The binder covers a mixed surface of transmembrane protein 229B, where helices bearing aromatic and acidic side chains meet loops rich in polar, acidic and aromatic residues. It is a nanobody, with three variable loops called CDR1, CDR2 and CDR3.

Target sequence: MASAEPLTALSRWYLYAIHGYFCEVMFTAAWEFVVNLNWKFPGVTSVWALFIYGTSILIVERMYLRLRGRCPLLLRCLIYTLWTYLWEFTTGFILRQFNACPWDYSQFDFDFMGLITLEYAVPWFCGALIMEQFIIRNTLRLRFDKDAEPGEPSGALALANGHVKTD

Starting nanobody: QVQLVESGGGSVQAGGSLRLSCAASGYTYSIGAIAWFRQAPGKGDERVAVIGIRNGKTNYADSVKGRFTISQDNAKNTVYLQMNSLKPEDTALYYCASKGYFTPYDYYDNWGQGTQVTVSS

Modelled complex:
């Protein structure tokens, strides 16, 4: 009978990185359209963002697992938002030392050192909500069926459907 | 669509001053910030100054702090770069660029053609 294994931490990191990266492209493209009516929907991000999101969201996953029975959803998202600011500041500060930080908030009213800004609190809160409710929860549900060939039903599914796994 | 046209370039002696202008036309309500860039021969682009159109906040590269001043005249849709105490190292093609409001990245979607500034020893 097939054994189902949870995804490794590296696989979950990859999924989180890709989804964070995707959301940023979608956000910047939507904003460009709303402001400039640019039907080409150009989105903007940086390769650094891939690694920053993957690591950030993996840590949010750990916080989710520890907090989901203790804190209401809105409080968890506030905690994730505070973490996002800490991580954004830290990664941005390090990248700035190498002249590699791709973002600059210094034109916003409530920025701090151009690395973080209060104007992004709502986008970060909404992003944390989406990441927890859709991406993290679904990623934790995924299982690898190591005994099945790719594209074949698992042994448990095949038995439930009355199928016998064929060669 | 936003168009940007620079003017005011030329030649000056070291220690002199120039004032560059960046005139914006088209959908200027969409502009969040205008920046001045320069490209010296054999070097990459450098953002020398930026101004937030809505809030008037400015930022300068360390190489030009205290010497250059960026300002705006919203009635004329024009941004100025006052360059004082010019050095031969400031010789470059100077051009302006605009980016949309609420964009955190250094991604400028409209670019001017540029105006040459030459500073003689």

All structures and binding effects here are computed predictions, not experimental findings. Numbering runs sequentially along each chain instead of following an antibody scheme. Residues belong to the binder unless marked as the target's. Each variant is compared with the working design, the best sequence so far.

## Variant 1: N59->S

The edit N59->S shortens a polar side chain in CDR2. The starting nanobody cannot be placed reliably on the target, so its contacts are unknown. In this variant, the binder's predicted hold is about the same. S59 makes no consistent contact, and the edit is not kept.

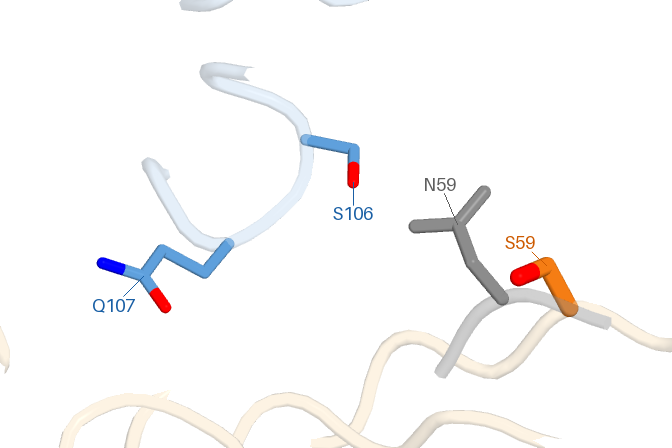
N59->S is shown with the old side chain in gray, the new one in orange and target S106 and Q107 in blue. Only one of the repeated predictions is pictured each time, with dashes for its possible hydrogen bonds; the text follows the consensus of the predictions, so the two can differ.

## Variant 2: Y105->N

In CDR3, Y105->N trades a large aromatic ring, its partners unknown, for a small amide. When it is applied, binding is expected to stay much as it was. The pose remains uncertain, so this says little about whether the position matters. Y105 stays.

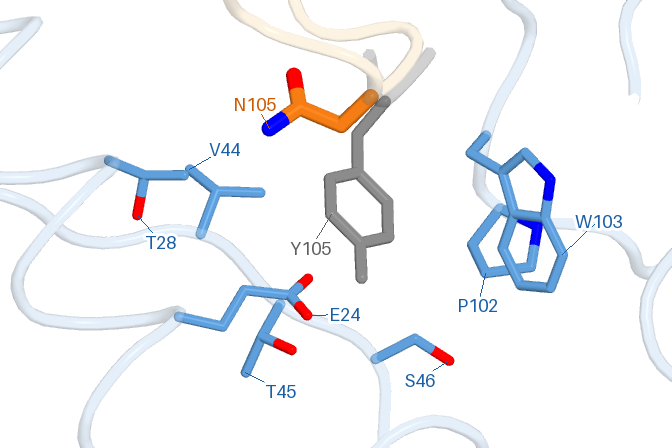
Y105->N is shown with target E24, V44, T45 and P102.

## Variant 3: K99->Y

K99->Y replaces a flexible, positive CDR3 side chain, also without known partners, with an aromatic one. Predicted binding after the edit is weaker. No dependable pose emerges to show whether the lost charge or the added bulk is responsible, and K99 stays.

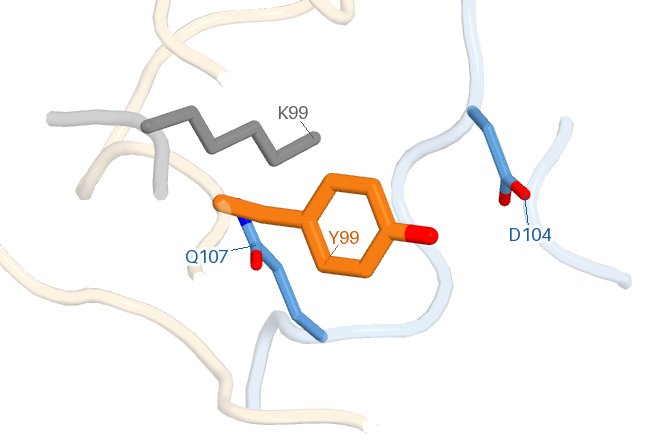
K99->Y is shown with target D104 and Q107.

## Variant 4: N55->D and K57->R

At two CDR2 positions with unresolved contacts, N55->D adds a negative charge and K57->R swaps one positive group for another. Modeled together, they appear to impair binding. The variant has no reliable placement to explain this, and both edits are dropped.

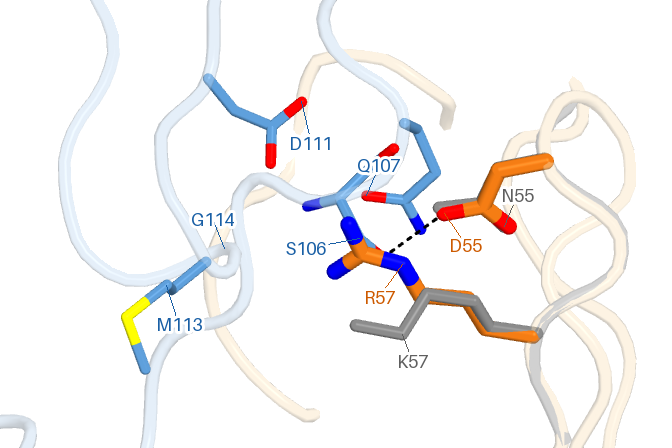
N55->D and K57->R are shown with target S106, Q107 and D111, with the old binder laid onto the new pose.

## Variant 5: I51->H and D109->G

I51->H makes a CDR2 position more polar, while D109->G removes an acidic side chain from CDR3. Neither old residue has known partners. In this variant, the computed hold on the target is essentially unchanged. The pose is still unresolved, and neither edit is kept.

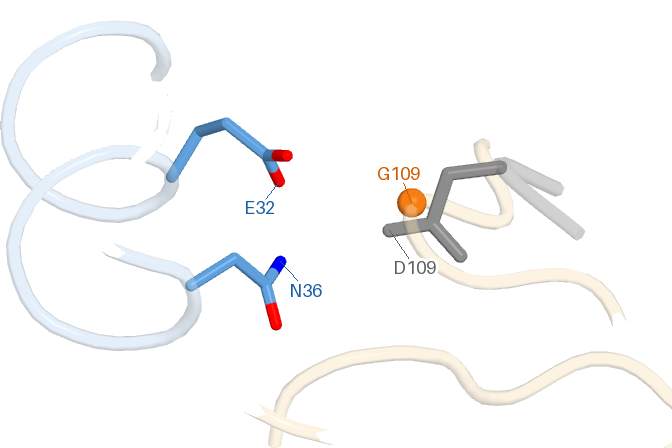
D109->G is shown with target E32 and N36.

## Variant 6: P104->S

P104->S exchanges a rigid CDR3 proline, its contacts unknown, for a small polar residue. When it is applied, predicted binding stays about level. Serine generally frees the backbone, but no settled pose follows here. The starting sequence remains the working design.

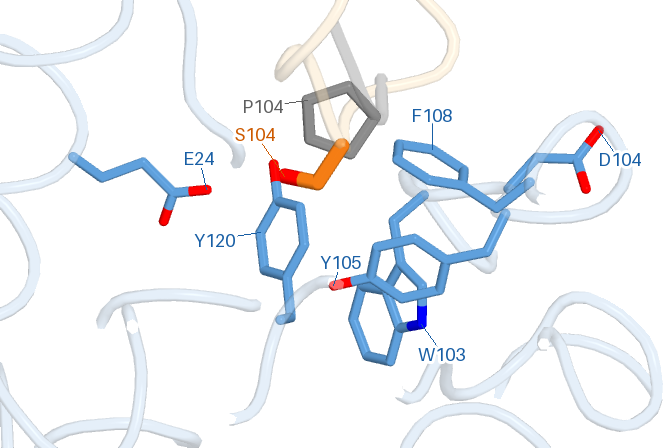
P104->S is shown with target E24, D104, Y105 and Y120.

## Variant 7: S30->T and G100->S

S30->T adds a methyl group in CDR1, and G100->S adds a small side chain in CDR3, both at positions with no established contacts. Binding after these edits is predicted to be stronger.

The nanobody now has a defined pose. T30 rests against target V35, and S100 forms a backbone-mediated hydrogen bond with target Q107. Both edits restrict backbone freedom and may help the loops settle, though their contributions cannot be separated. This variant becomes the working design.

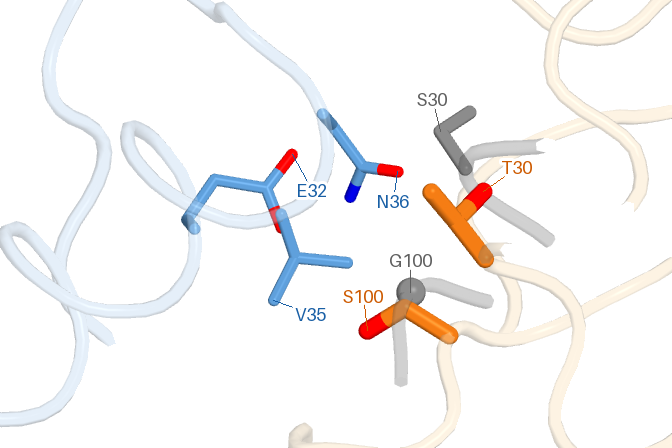
S30->T and G100->S are shown with target E32, V35 and N36.

## Variant 8: Y105->M and D109->N

Y105->M and D109->N both alter CDR3. Y105 hydrogen-bonds to target E24 and lies against target E24, V44, T45 and P102. D109 hydrogen-bonds to target N36 but sits near target E32, another negative charge. Modeled as a pair, the edits appear to enhance binding.

M105 keeps the packing with target V44, T45 and P102, and N109 hydrogen-bonds to target E32. Elsewhere, N55 gains a hydrogen bond to target D109, Y101 gains a backbone-mediated one to target W31, and D106 meets target W103, while S100 loses its bond to target Q107. Relief of charge repulsion and a flexible nonpolar fit are both plausible reasons. Both edits carry forward.

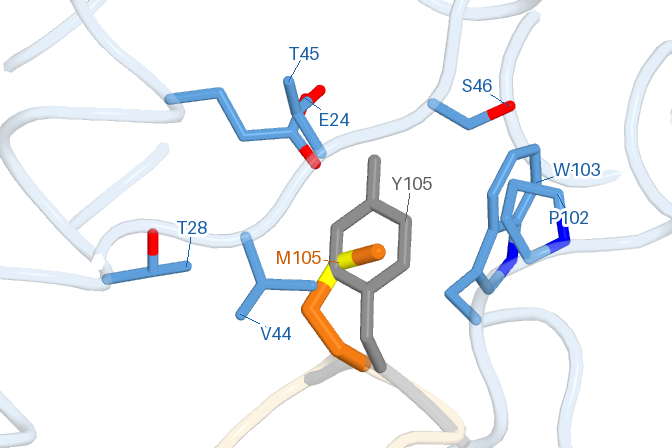
Y105->M is shown with target E24, V44, T45 and P102.

## Variant 9: P104->H

P104->H replaces a proline that touches target Y105 and Y120 and shares a backbone-to-backbone hydrogen bond with target D104. In this variant, the binder's predicted hold is stronger.

H104 preserves those contacts, adds packing against target E24 and F27, and hydrogen-bonds to target E24 and Y120. Its flat, polar ring probably suits a site that is both aromatic and acidic. Serine lacks that ring and reach, although it was tried before the pose was defined. H104 joins the working design.

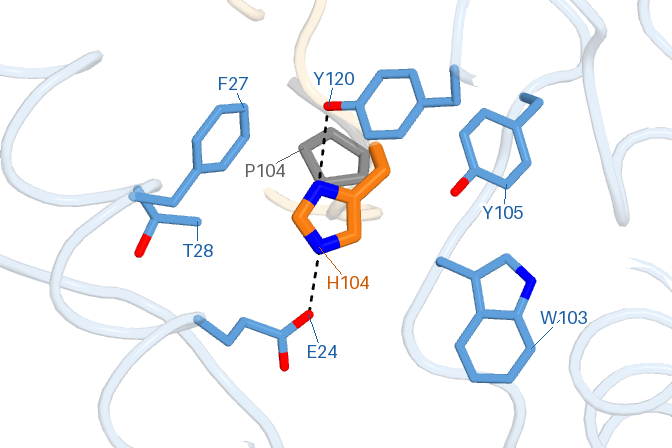
P104->H is shown with target E24, F27, Y105 and Y120.

## Variant 10: Y101->W and D106->M

Y101->W enlarges a CDR3 residue that has a backbone-mediated hydrogen bond to target W31. D106->M replaces an acid that bonds backbone to backbone with target P102 and lies against target W103 and the like-charged target D104. When both are applied, binding is expected to weaken sharply.

The backbone-mediated bond of W101 goes to target Q107 instead, while M106 retains the old partners and adds packing on target P102. N55 and S100 gain contacts, but F102 loses its packing with target F108 and Y120. A disturbed loop may cost more than removing a repulsion saves, though either edit could be responsible. Both are dropped.

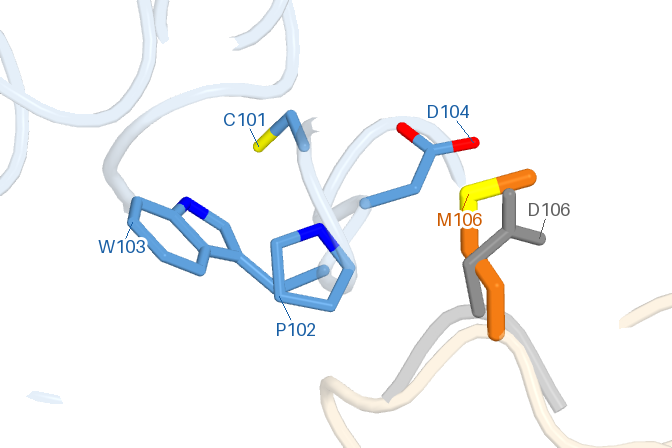
D106->M is shown with target P102, W103 and D104.

## Variant 11: I53->T and S100->T

I53->T changes a CDR2 residue with no consistent target contact, and S100->T changes one that only grazes target W31, E32, V35 and N36. Computed binding after these edits is stronger.

T53 likewise has no regular partner. T100 hydrogen-bonds to target E32 and N36 and nestles against target V35, while neighboring Y101 now packs against target W31 and V35. Threonine offers a hydroxyl to the polar groups and a methyl to the valine, which suggests a better fit than serine or glycine, but an indirect effect of T53 remains possible. Both edits are kept.

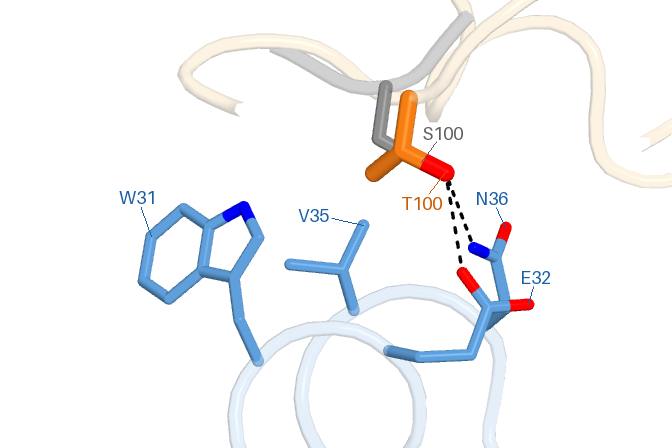
S100->T is shown with target W31, E32, V35 and N36.

## Variant 12: Y29->D and F102->L

Y29->D alters a CDR1 residue without a stable target partner. F102->L removes a CDR3 ring that sits among target W31, F108, E119, Y120 and P123, at a position with a backbone-mediated bond to target Y120. As modeled, the pair appears to impair binding.

D29 finds no partner either, and L102 reaches only target W31 and F108. Y101 loses its packing, and H104 loses a backbone-mediated bond to target Y120. Leucine probably underfills this aromatic site, though D29 may contribute. Neither edit is kept.

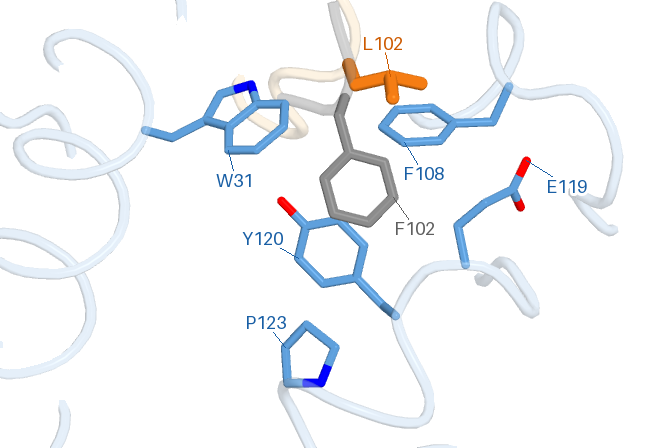
F102->L is shown with target W31, F108, E119, Y120 and P123.

## Variant 13: Y27->I and F102->L

Y27->I changes a CDR1 residue that just brushes target N36, while F102->L again removes the ring lying among target W31, F108, Y120 and their neighbors. In this variant, the predicted hold is weaker.

I27 now packs against target N36, but L102 again touches only target W31 and F108. Y101 loses its packing, and H104 no longer packs against target E24. Similar losses alongside different companion edits point to leucine as the likely cause, although it is never tested alone. The working design stands.

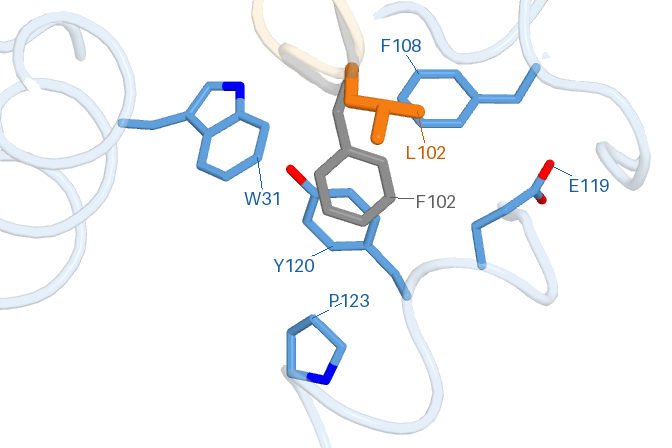
F102->L is shown in this variant with target W31, F108, Y120 and P123.

## Variant 14: V50->D and N109->T

V50->D puts an acid where a CDR2 valine leans on target Q107, and N109->T replaces the amide bonded to target E32. When both are applied, modeled binding remains about the same.

D50 hydrogen-bonds to target Q107, whereas T109 hardly reaches target E32. N59 gains a hydrogen bond to target S106, and K99 bonds to target Q107 and the backbone of target D104. These gains may be offset by the lost bond and the cost of stripping water from an acid. The edits are not adopted.

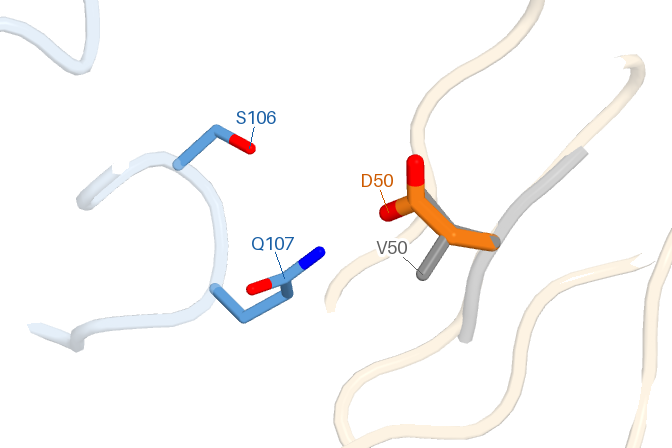
V50->D is shown with target S106 and Q107.

## Variant 15: F102->E and M105->V

F102->E puts a charge in place of the ring among target W31, F108, E119, Y120 and P123. M105->V shortens the side chain spanning target V44, T45 and P102. Predicted binding after these edits is much weaker.

E102 retains only target W31, and V105 only target V44. T100 loses its bond to target E32, and Y101 loses its packing. A carboxylate probably suits neither the aromatic site nor nearby target E119, and valine seems too short for its patch. The share of each is unknown, and both are dropped.

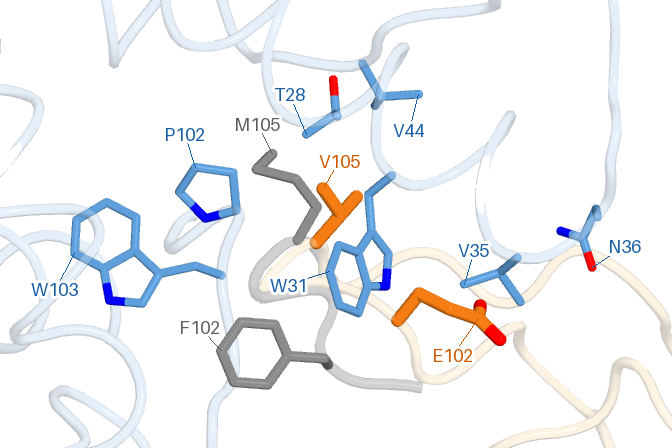
F102->E and M105->V are shown with target W31, V35, V44 and P102.

## Variant 16: M105->Q

M105->Q replaces the methionine lying on target V44, T45 and P102 with a polar side chain of similar length. Modeled alone, it appears to impair binding.

Q105 gains a hydrogen bond to target E24 but keeps packing only with target V44. Tyrosine also bonded to target E24, and the variant replacing it with methionine improved, so covering this patch seems to matter more than that bond. M105 stays.

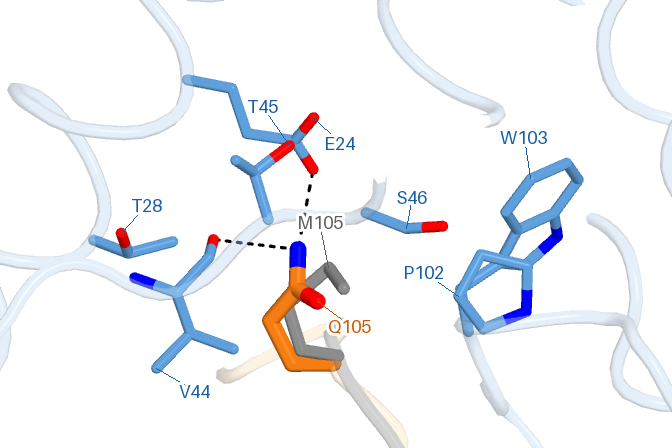
M105->Q is shown with target E24, V44, T45 and P102.

## What the predictions favor

The best design is variant 11, predicted to bind far better than the start and with a confidently modeled interface. It carries S30->T, I53->T, G100->T (by way of serine), P104->H, Y105->M and D109->N.

Final sequence: QVQLVESGGGSVQAGGSLRLSCAASGYTYTIGAIAWFRQAPGKGDERVAVIGTRNGKTNYADSVKGRFTISQDNAKNTVYLQMNSLKPEDTALYYCASKTYFTHMDYYNNWGQGTQVTVSS

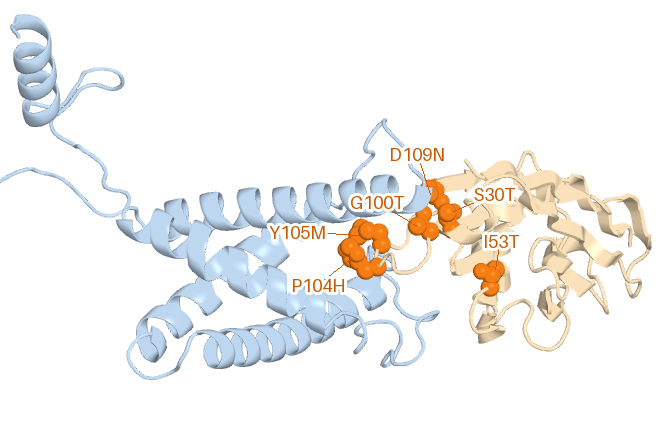
The final complex is shown with the target in pale blue, the binder in pale orange and side chains that differ from the start as orange spheres.

The predictions favor an interface led by CDR3. Position 102 suits a phenylalanine ring among target W31, F108 and Y120. Position 104 suits histidine, which both packs and hydrogen-bonds at target E24 and Y120 and is the only improvement isolated by a single edit. Position 105 suits a long, flexible nonpolar chain across target V44, T45 and P102. Along the helix bearing target E32, V35 and N36, paired edits support small, neutral polar residues: threonine at 30 and 100, and asparagine at 109.

Unchanged residues supply polar support. N55, K57 and N59 hydrogen-bond along the target loop from S106 to D109, K57 forms a salt bridge with target D111, and framework R47 forms one with target D104.

The predictions argue against a smaller or charged residue at 102, a short or polar one at 105 and, more tentatively, an acid facing target E32. They also disfavor edits that gain contacts elsewhere while loosening the aromatic packing around F102.